# Shaping an antibody interface against a PqqD family protein

The target is a PqqD family protein from Nocardioides.

Target sequence: MRCSDGGVTVSLIERASDVAWVDDQTRVVVLRLGHLADLPLVLEGSAAAIWRLLEVGTSQLTLVRIIADMFNLSSSEVEGDVNRFLDSAEQAGVISRMQSE

Starting antibody Fv, numbered sequentially along each chain: VH: EVQLQESGPSLVKPSQTLSLTCSVTGDPVTSSQNSWIRKFPGNKLEYMGYISKSGSTTYHPSLKSRISITRDTSKNQYYLQLNSVTTEDTATYYCARGNLDYWGQGTSVTVSS VL: DIVLTQSPATLSVTPGDSVSLSCRASQSIDEFLHWYQQKSHESPRLLIKYAFLRMSGIPSRFSGSGSGTDFTLSINSVETEDFGMYFCQQDGNDNETFGGGTKLEIK

Modelled complex:
Amino acid sequence: MRCSDGGVTVSLIERASDVAWVDDQTRVVVLRLGHLADLPLVLEGSAAAIWRLLEVGTSQLTLVRIIADMFNLSSSEVEGDVNRFLDSAEQAGVISRMQSE
Amino acid sequence: EVQLQESGPSLVKPSQTLSLTCSVTGDPVTSSQNSWIRKFPGNKLEYMGYISKSGSTTYHPSLKSRISITRDTSKNQYYLQLNSVTTEDTATYYCARGNLDYWGQGTSVTVSS
Amino acid sequence: DIVLTQSPATLSVTPGDSVSLSCRASQSIDEFLHWYQQKSHESPRLLIKYAFLRMSGIPSRFSGSGSGTDFTLSINSVETEDFGMYFCQQDGNDNETFGGGTKLEIK
């Protein structure tokens, strides 16, 4: 038996093309290469892990699954935090979302 | 360091229940998901099912009517019961943990008259 | 059930060769495809999670790629300890399944 989908939107997430970063294995420091001086974004814990995973563009669903696995938690336990980080990173201009529909 | 060790009978008669034990050392059995996998003659692997951190179980549909996975937190063990076995249940049985990061050594079980 | 078809069934190579092993899924499983090595008389060993993540302690000559239905495990410059069986496994739904395996053997 197959369920009919009503049109599923999949957002592919990738690092913005105009950023530089340094990864010292404990944290990631990201700087947007804009013409205005911005403070660096410092990523630790799951935020740093997500940044490293975005070397290859991937979906929010995949990020949640991998983060849950890394921290030995369920997807429902980490989904909120993952989403909050992605929203903040997008607002800061260091990642982008692409609709695949 | 997490280690898993299977134990149980190597020979079971048809129609009987196969009962296997997985002993876990290095972590509490409740701190991760724990699975049973089997490998048939001819190198075919089958994911049989798992027990989650919370104790919820999920089973392969083809086995759902005759499989049971349970655990004993005081002994730090989890168990496989497979009812009404036939010769087609002859396989090497593995316990595994997490997203199959850690595997036991496997135990060979033959179902024969 | 999601069927995973591995090809080739057997791959005969000389140490130093580079090889690619294929795993194809009967329906999309996103990146939820994992690779295992099993040598004779040993338990399976997890090499790659989520199509592309190499596990700690796994040599860099192993790499994985793919998404959706087509997945590849690559071994650059095969070493003598690499011979054995390679299995893919998916957990894109509750009915986790394994591929039939590829045997990597010395030519």

All structures and binding effects described here are computed predictions that experiments would have to confirm.

## The light-chain aromatic pair

The binder is first altered by tryptophan in place of light-chain Phe32, in CDR-L1. Its predicted grip on the target stays about as it was, so the starting design remains the template, the best design so far on which each step builds. Phenylalanine lies against target Leu61, Thr62 and Arg65, whereas tryptophan meets Arg65, Ile66 and Asp69 in a shifted pose. Light-chain Lys49 and Asp91 lose their salt bridges while light-chain Glu31 gains one, among other exchanges that may roughly cancel.

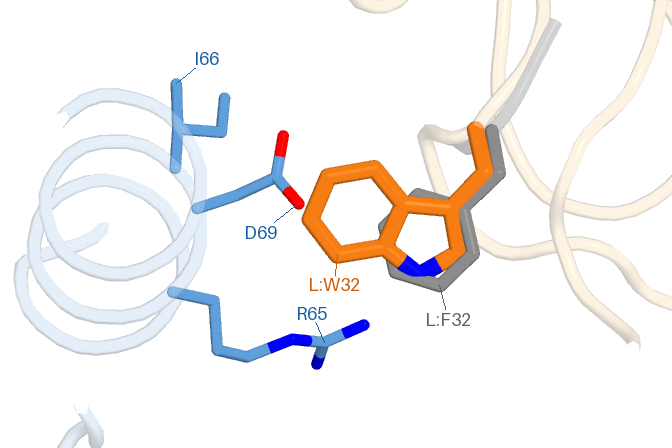
Tryptophan in place of light-chain Phe32 near target Arg65, Ile66 and Asp69, with the old side chain gray, the new one orange and target residues blue. Dashes in these pictures mark polar contacts in a single prediction; some don't hold up in repeat predictions, and the text doesn't count them.

If arginine is put in place of light-chain Phe32, binding is likely to be far poorer. The variant cannot be placed reliably on the target, and it is dropped. Since tryptophan is tolerated, this site probably prefers a broad ring to a positive charge beside target Arg65.

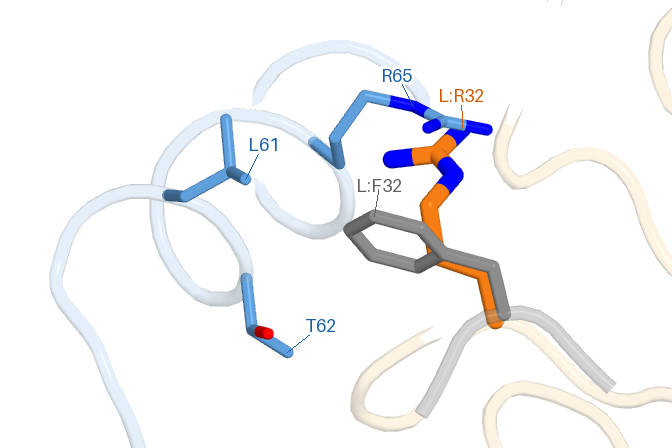
Arginine in place of light-chain Phe32, overlaid on the template's pose with target Leu61, Thr62 and Arg65.

The next step puts leucine in place of light-chain Tyr50, in CDR-L2, and the predicted effect is strongly unfavorable for binding. Tyrosine rests against target Arg65, Ile66 and Asp69 and forms a hydrogen bond to that aspartate. Leucine has neither the flat ring nor the hydroxyl, and no dependable pose emerges. Hydrophobic character alone seems insufficient, and tyrosine stays.

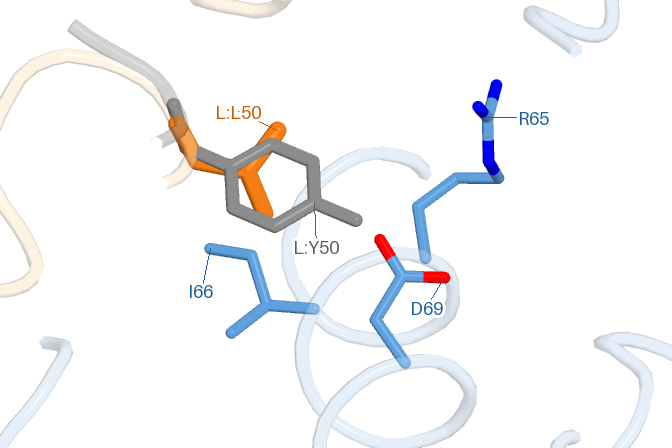
Leucine in place of light-chain Tyr50, with target Arg65, Ile66 and Asp69.

## The light-chain periphery

With alanine in place of light-chain Met55, in CDR-L2, the modelled complex appears more stable than the template. Neither residue makes lasting contact with the target, so the contacts do not explain the gain. Light-chain Ala55 is carried forward.

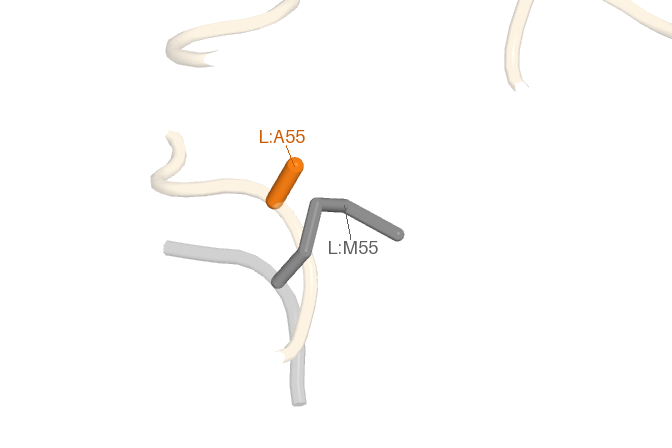
Alanine in place of light-chain Met55, with no target residue near enough to draw.

Aspartate in place of light-chain Gly92, in CDR-L3, is predicted to hurt binding. Neither residue engages the target consistently, yet the pose shifts. Light-chain Asp30 gains a salt bridge to target Arg65, but heavy-chain Ser31 and Lys53 lose their hydrogen bonds to target Asn72, and heavy-chain Asn99 loses its bond to target Asp69. Replacing a flexible glycine may reseat the antibody at the heavy chain's expense, and the template keeps glycine.

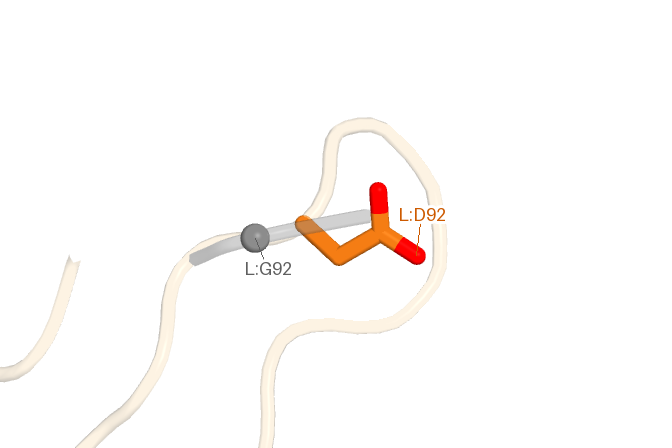
Aspartate in place of light-chain Gly92, with no target residue within drawing range.

With proline in place of light-chain Lys49, in the framework, predicted affinity decreases relative to the template. Lysine only grazes target Asp69 in this template, and proline makes no sustained contact in what becomes a different pose. Proline restricts the backbone and removes an amide hydrogen, which could disturb the neighboring light-chain Tyr50. Lysine is retained.

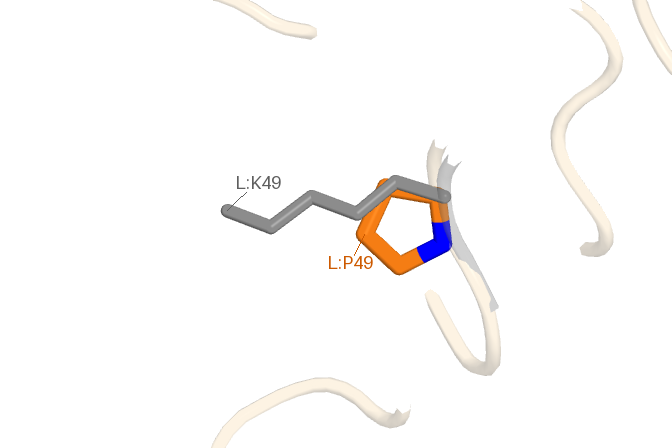
Proline in place of light-chain Lys49, with no target residue close enough to show.

## CDR-L2 and its neighbors on the helical surface

The binder is next altered by tryptophan in place of light-chain Tyr50. Its predicted grip is greatly loosened, and the replacement is discarded. The template's tyrosine sits against target Arg65 and Ile66, while the tryptophan variant has no trustworthy placement. An aromatic ring as such is apparently not enough, and the larger indole may not fit.

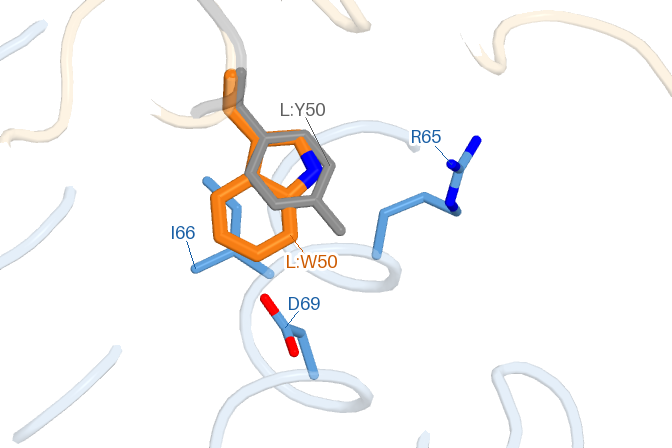
Tryptophan in place of light-chain Tyr50, overlaid on the template's pose with target Arg65, Ile66 and Asp69.

If valine is put in place of light-chain Tyr50, binding is again likely to be far poorer. The pose becomes uncertain, so no new contacts can be described. Short, branched valine probably cannot cover target Arg65 and Ile66 as tyrosine does, and the template stands.

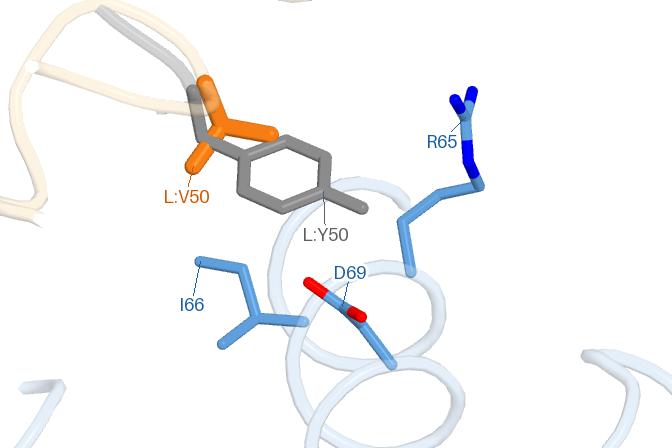
Valine in place of light-chain Tyr50, overlaid on the template's pose with target Arg65, Ile66 and Asp69.

For leucine in place of light-chain Phe52, also in CDR-L2, the computed effect is strongly unfavorable for binding. Phenylalanine touches target Val56 and Ile66, whereas leucine meets target Leu53 in a shifted pose. Some contacts form elsewhere, but hydrogen bonds from heavy-chain Ser31 to target Asn72 and from light-chain Glu31 to target Thr62 disappear. The ring may help hold this template in position, and it is kept at this step.

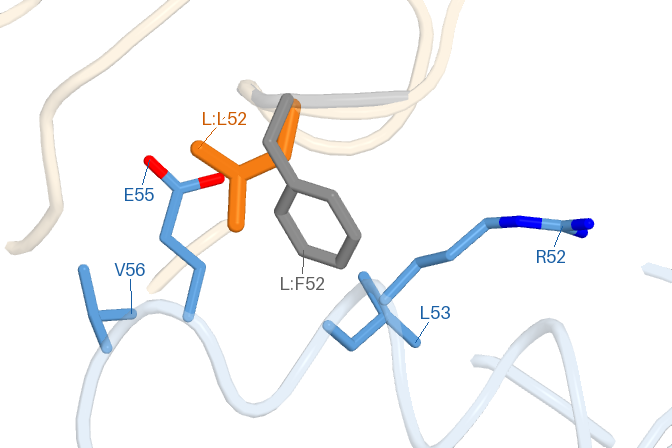
Leucine in place of light-chain Phe52, with target Arg52, Leu53, Glu55 and Val56.

Carrying tyrosine in place of heavy-chain Asn99, in CDR-H3, and serine in place of light-chain Tyr50, the modelled complex appears far less stable than the template. The original asparagine bonds to target Asp69 and the original tyrosine covers target Arg65 and Ile66, but the variant finds no convincing pose. Losing light-chain Tyr50 is a plausible cause, although this step cannot separate the two replacements. Neither is kept.

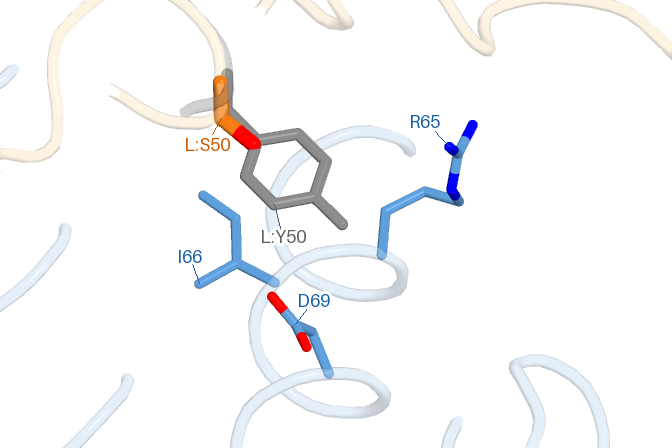
Serine in place of light-chain Tyr50, overlaid on the template's pose with target Arg65, Ile66 and Asp69.

## The CDR-L1 edge

Leucine in place of light-chain Glu31 is predicted to help binding. Glutamate forms hydrogen bonds to target Thr58 and Thr62, while leucine settles against target Val56 and Ile66. Covering these nonpolar side chains may be worth more than polar bonds that compete with water.

As the pose shifts, light-chain Asp30 picks up a hydrogen bond to target Thr62, and light-chain Phe32 exchanges target Leu61 for Ile66. Light-chain Tyr50 leaves target Arg65, and heavy-chain Asn99 now bonds to the backbone of target Asp69. Light-chain Leu31 joins Ala55 in the template.

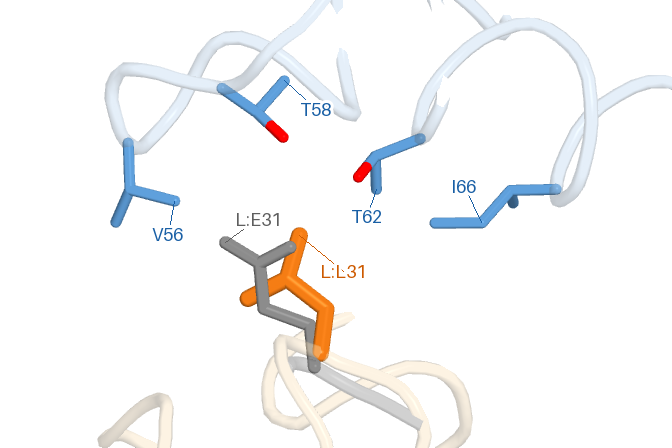
Leucine in place of light-chain Glu31, with target Val56, Thr58, Thr62 and Ile66.

## CDR-H3 and CDR-L2 together

With histidine in place of heavy-chain Gly98, in CDR-H3, and leucine in place of light-chain Phe52, predicted affinity increases over the template. Where glycine has no regular contact, histidine forms hydrogen bonds to the backbone of target Asp69 and Met70 and leans on Asn72. Leucine keeps phenylalanine's contacts with target Leu53 and Glu55 but gives up Val56, which light-chain Ser67 now touches. Light-chain Leu53 also reaches target Met70.

Both replacements enter the template. The same leucine was very costly alone, so perhaps histidine compensates, or light-chain Leu31 now does the ring's earlier job at target Val56 and Ile66. Neither replacement is tested alone on this template, so the credit cannot be divided.

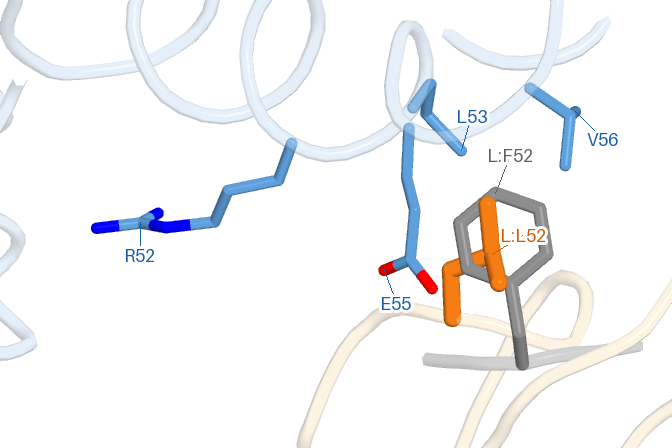
Leucine in place of light-chain Phe52 in the paired replacement, with target Arg52, Leu53, Glu55 and Val56.

The binder is then altered by threonine in place of heavy-chain Asn99. Its predicted grip is essentially unchanged, and the template keeps asparagine. The hydrogen bond to the backbone of target Asp69 gives way to a glancing contact, and heavy-chain His98 no longer rests on target Asn72. Neither interaction seems decisive.

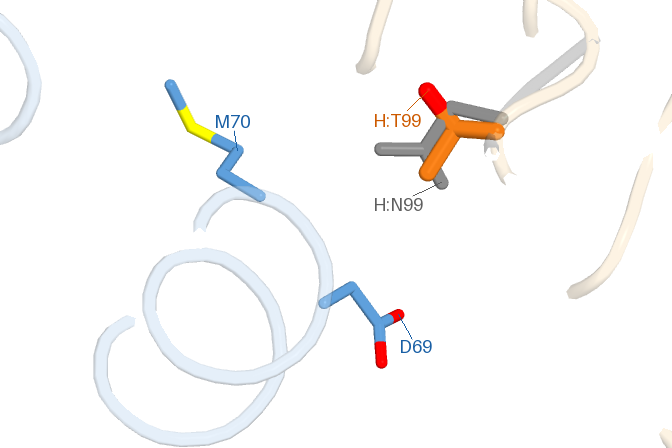
Threonine in place of heavy-chain Asn99, with target Asp69 and Met70.

If glycine is put in place of heavy-chain Asn99, binding is likely to be comparable. The bond to the backbone of target Asp69 vanishes with no persistent contact to replace it, which suggests that this side chain contributes little here. The template is unchanged.

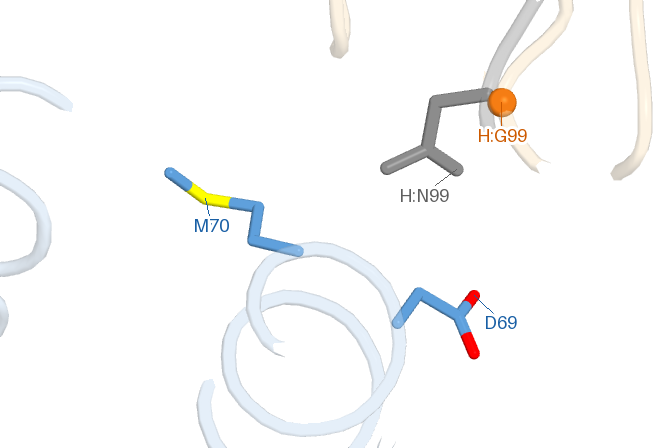
Glycine in place of heavy-chain Asn99, with target Asp69 and Met70.

For arginine in place of light-chain Tyr50, the predicted effect is strongly unfavorable for binding. Tyrosine now lies across target Ile66, Asp69 and Met70, with a hydrogen bond to the aspartate. Arginine still touches target Ile66 and forms a salt bridge with Asp69, but loses Met70. Heavy-chain His98 also loses its bond to target Asp69 and its contact with Asn72. Pairing charges apparently cannot make up for the ring's fit, so tyrosine remains.

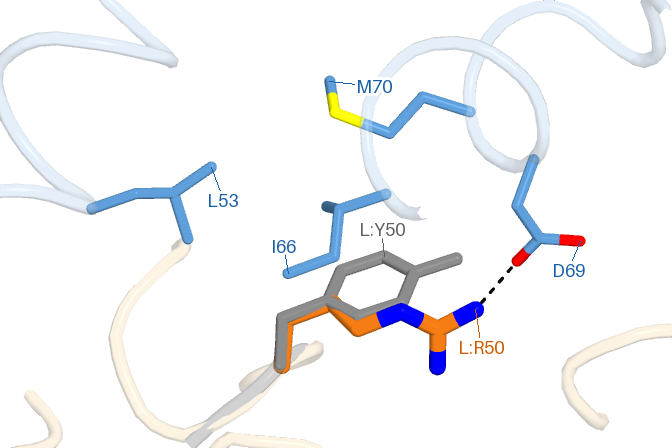
Arginine in place of light-chain Tyr50, with target Leu53, Ile66, Asp69 and Met70.

## The whole interface

The best design combines heavy-chain His98 with light-chain Leu31, Leu52 and Ala55. It is predicted to bind far better than the starting antibody, and its interface is modelled with confidence.

Final sequence: VH: EVQLQESGPSLVKPSQTLSLTCSVTGDPVTSSQNSWIRKFPGNKLEYMGYISKSGSTTYHPSLKSRISITRDTSKNQYYLQLNSVTTEDTATYYCARHNLDYWGQGTSVTVSS VL: DIVLTQSPATLSVTPGDSVSLSCRASQSIDLFLHWYQQKSHESPRLLIKYALLRASGIPSRFSGSGSGTDFTLSINSVETEDFGMYFCQQDGNDNETFGGGTKLEIK

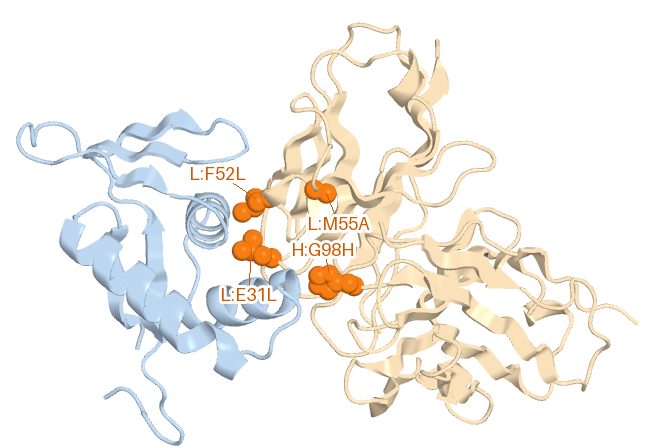
The final complex, with the target pale blue, the binder pale orange and side chains that differ from the start as orange spheres.

The predictions favor a binder that covers the target's helical surface around Ile66, Asp69 and Met70. Light-chain position 50 calls for tyrosine, probably for its particular ring size and hydroxyl. Light-chain position 32 suits an aromatic residue beside target Arg65, and position 31 favors nonpolar leucine against target Val56 and Ile66. Light-chain Leu52 and Leu53 extend this cover over target Leu53, while alanine at light-chain position 55 is favored without any lasting contact.

The heavy chain supplies polar contacts: Ser31 and Lys53 bond to target Asn72, and His98 bonds to the backbone of target Asp69 and Met70. Heavy-chain position 99 accepts asparagine, threonine or glycine about equally.

On the light chain, the predictions argue against replacing Tyr50, and against arginine at position 32, proline at 49 and aspartate at 92. They support leucine at light-chain position 52 only in the company of light-chain Leu31 and heavy-chain His98.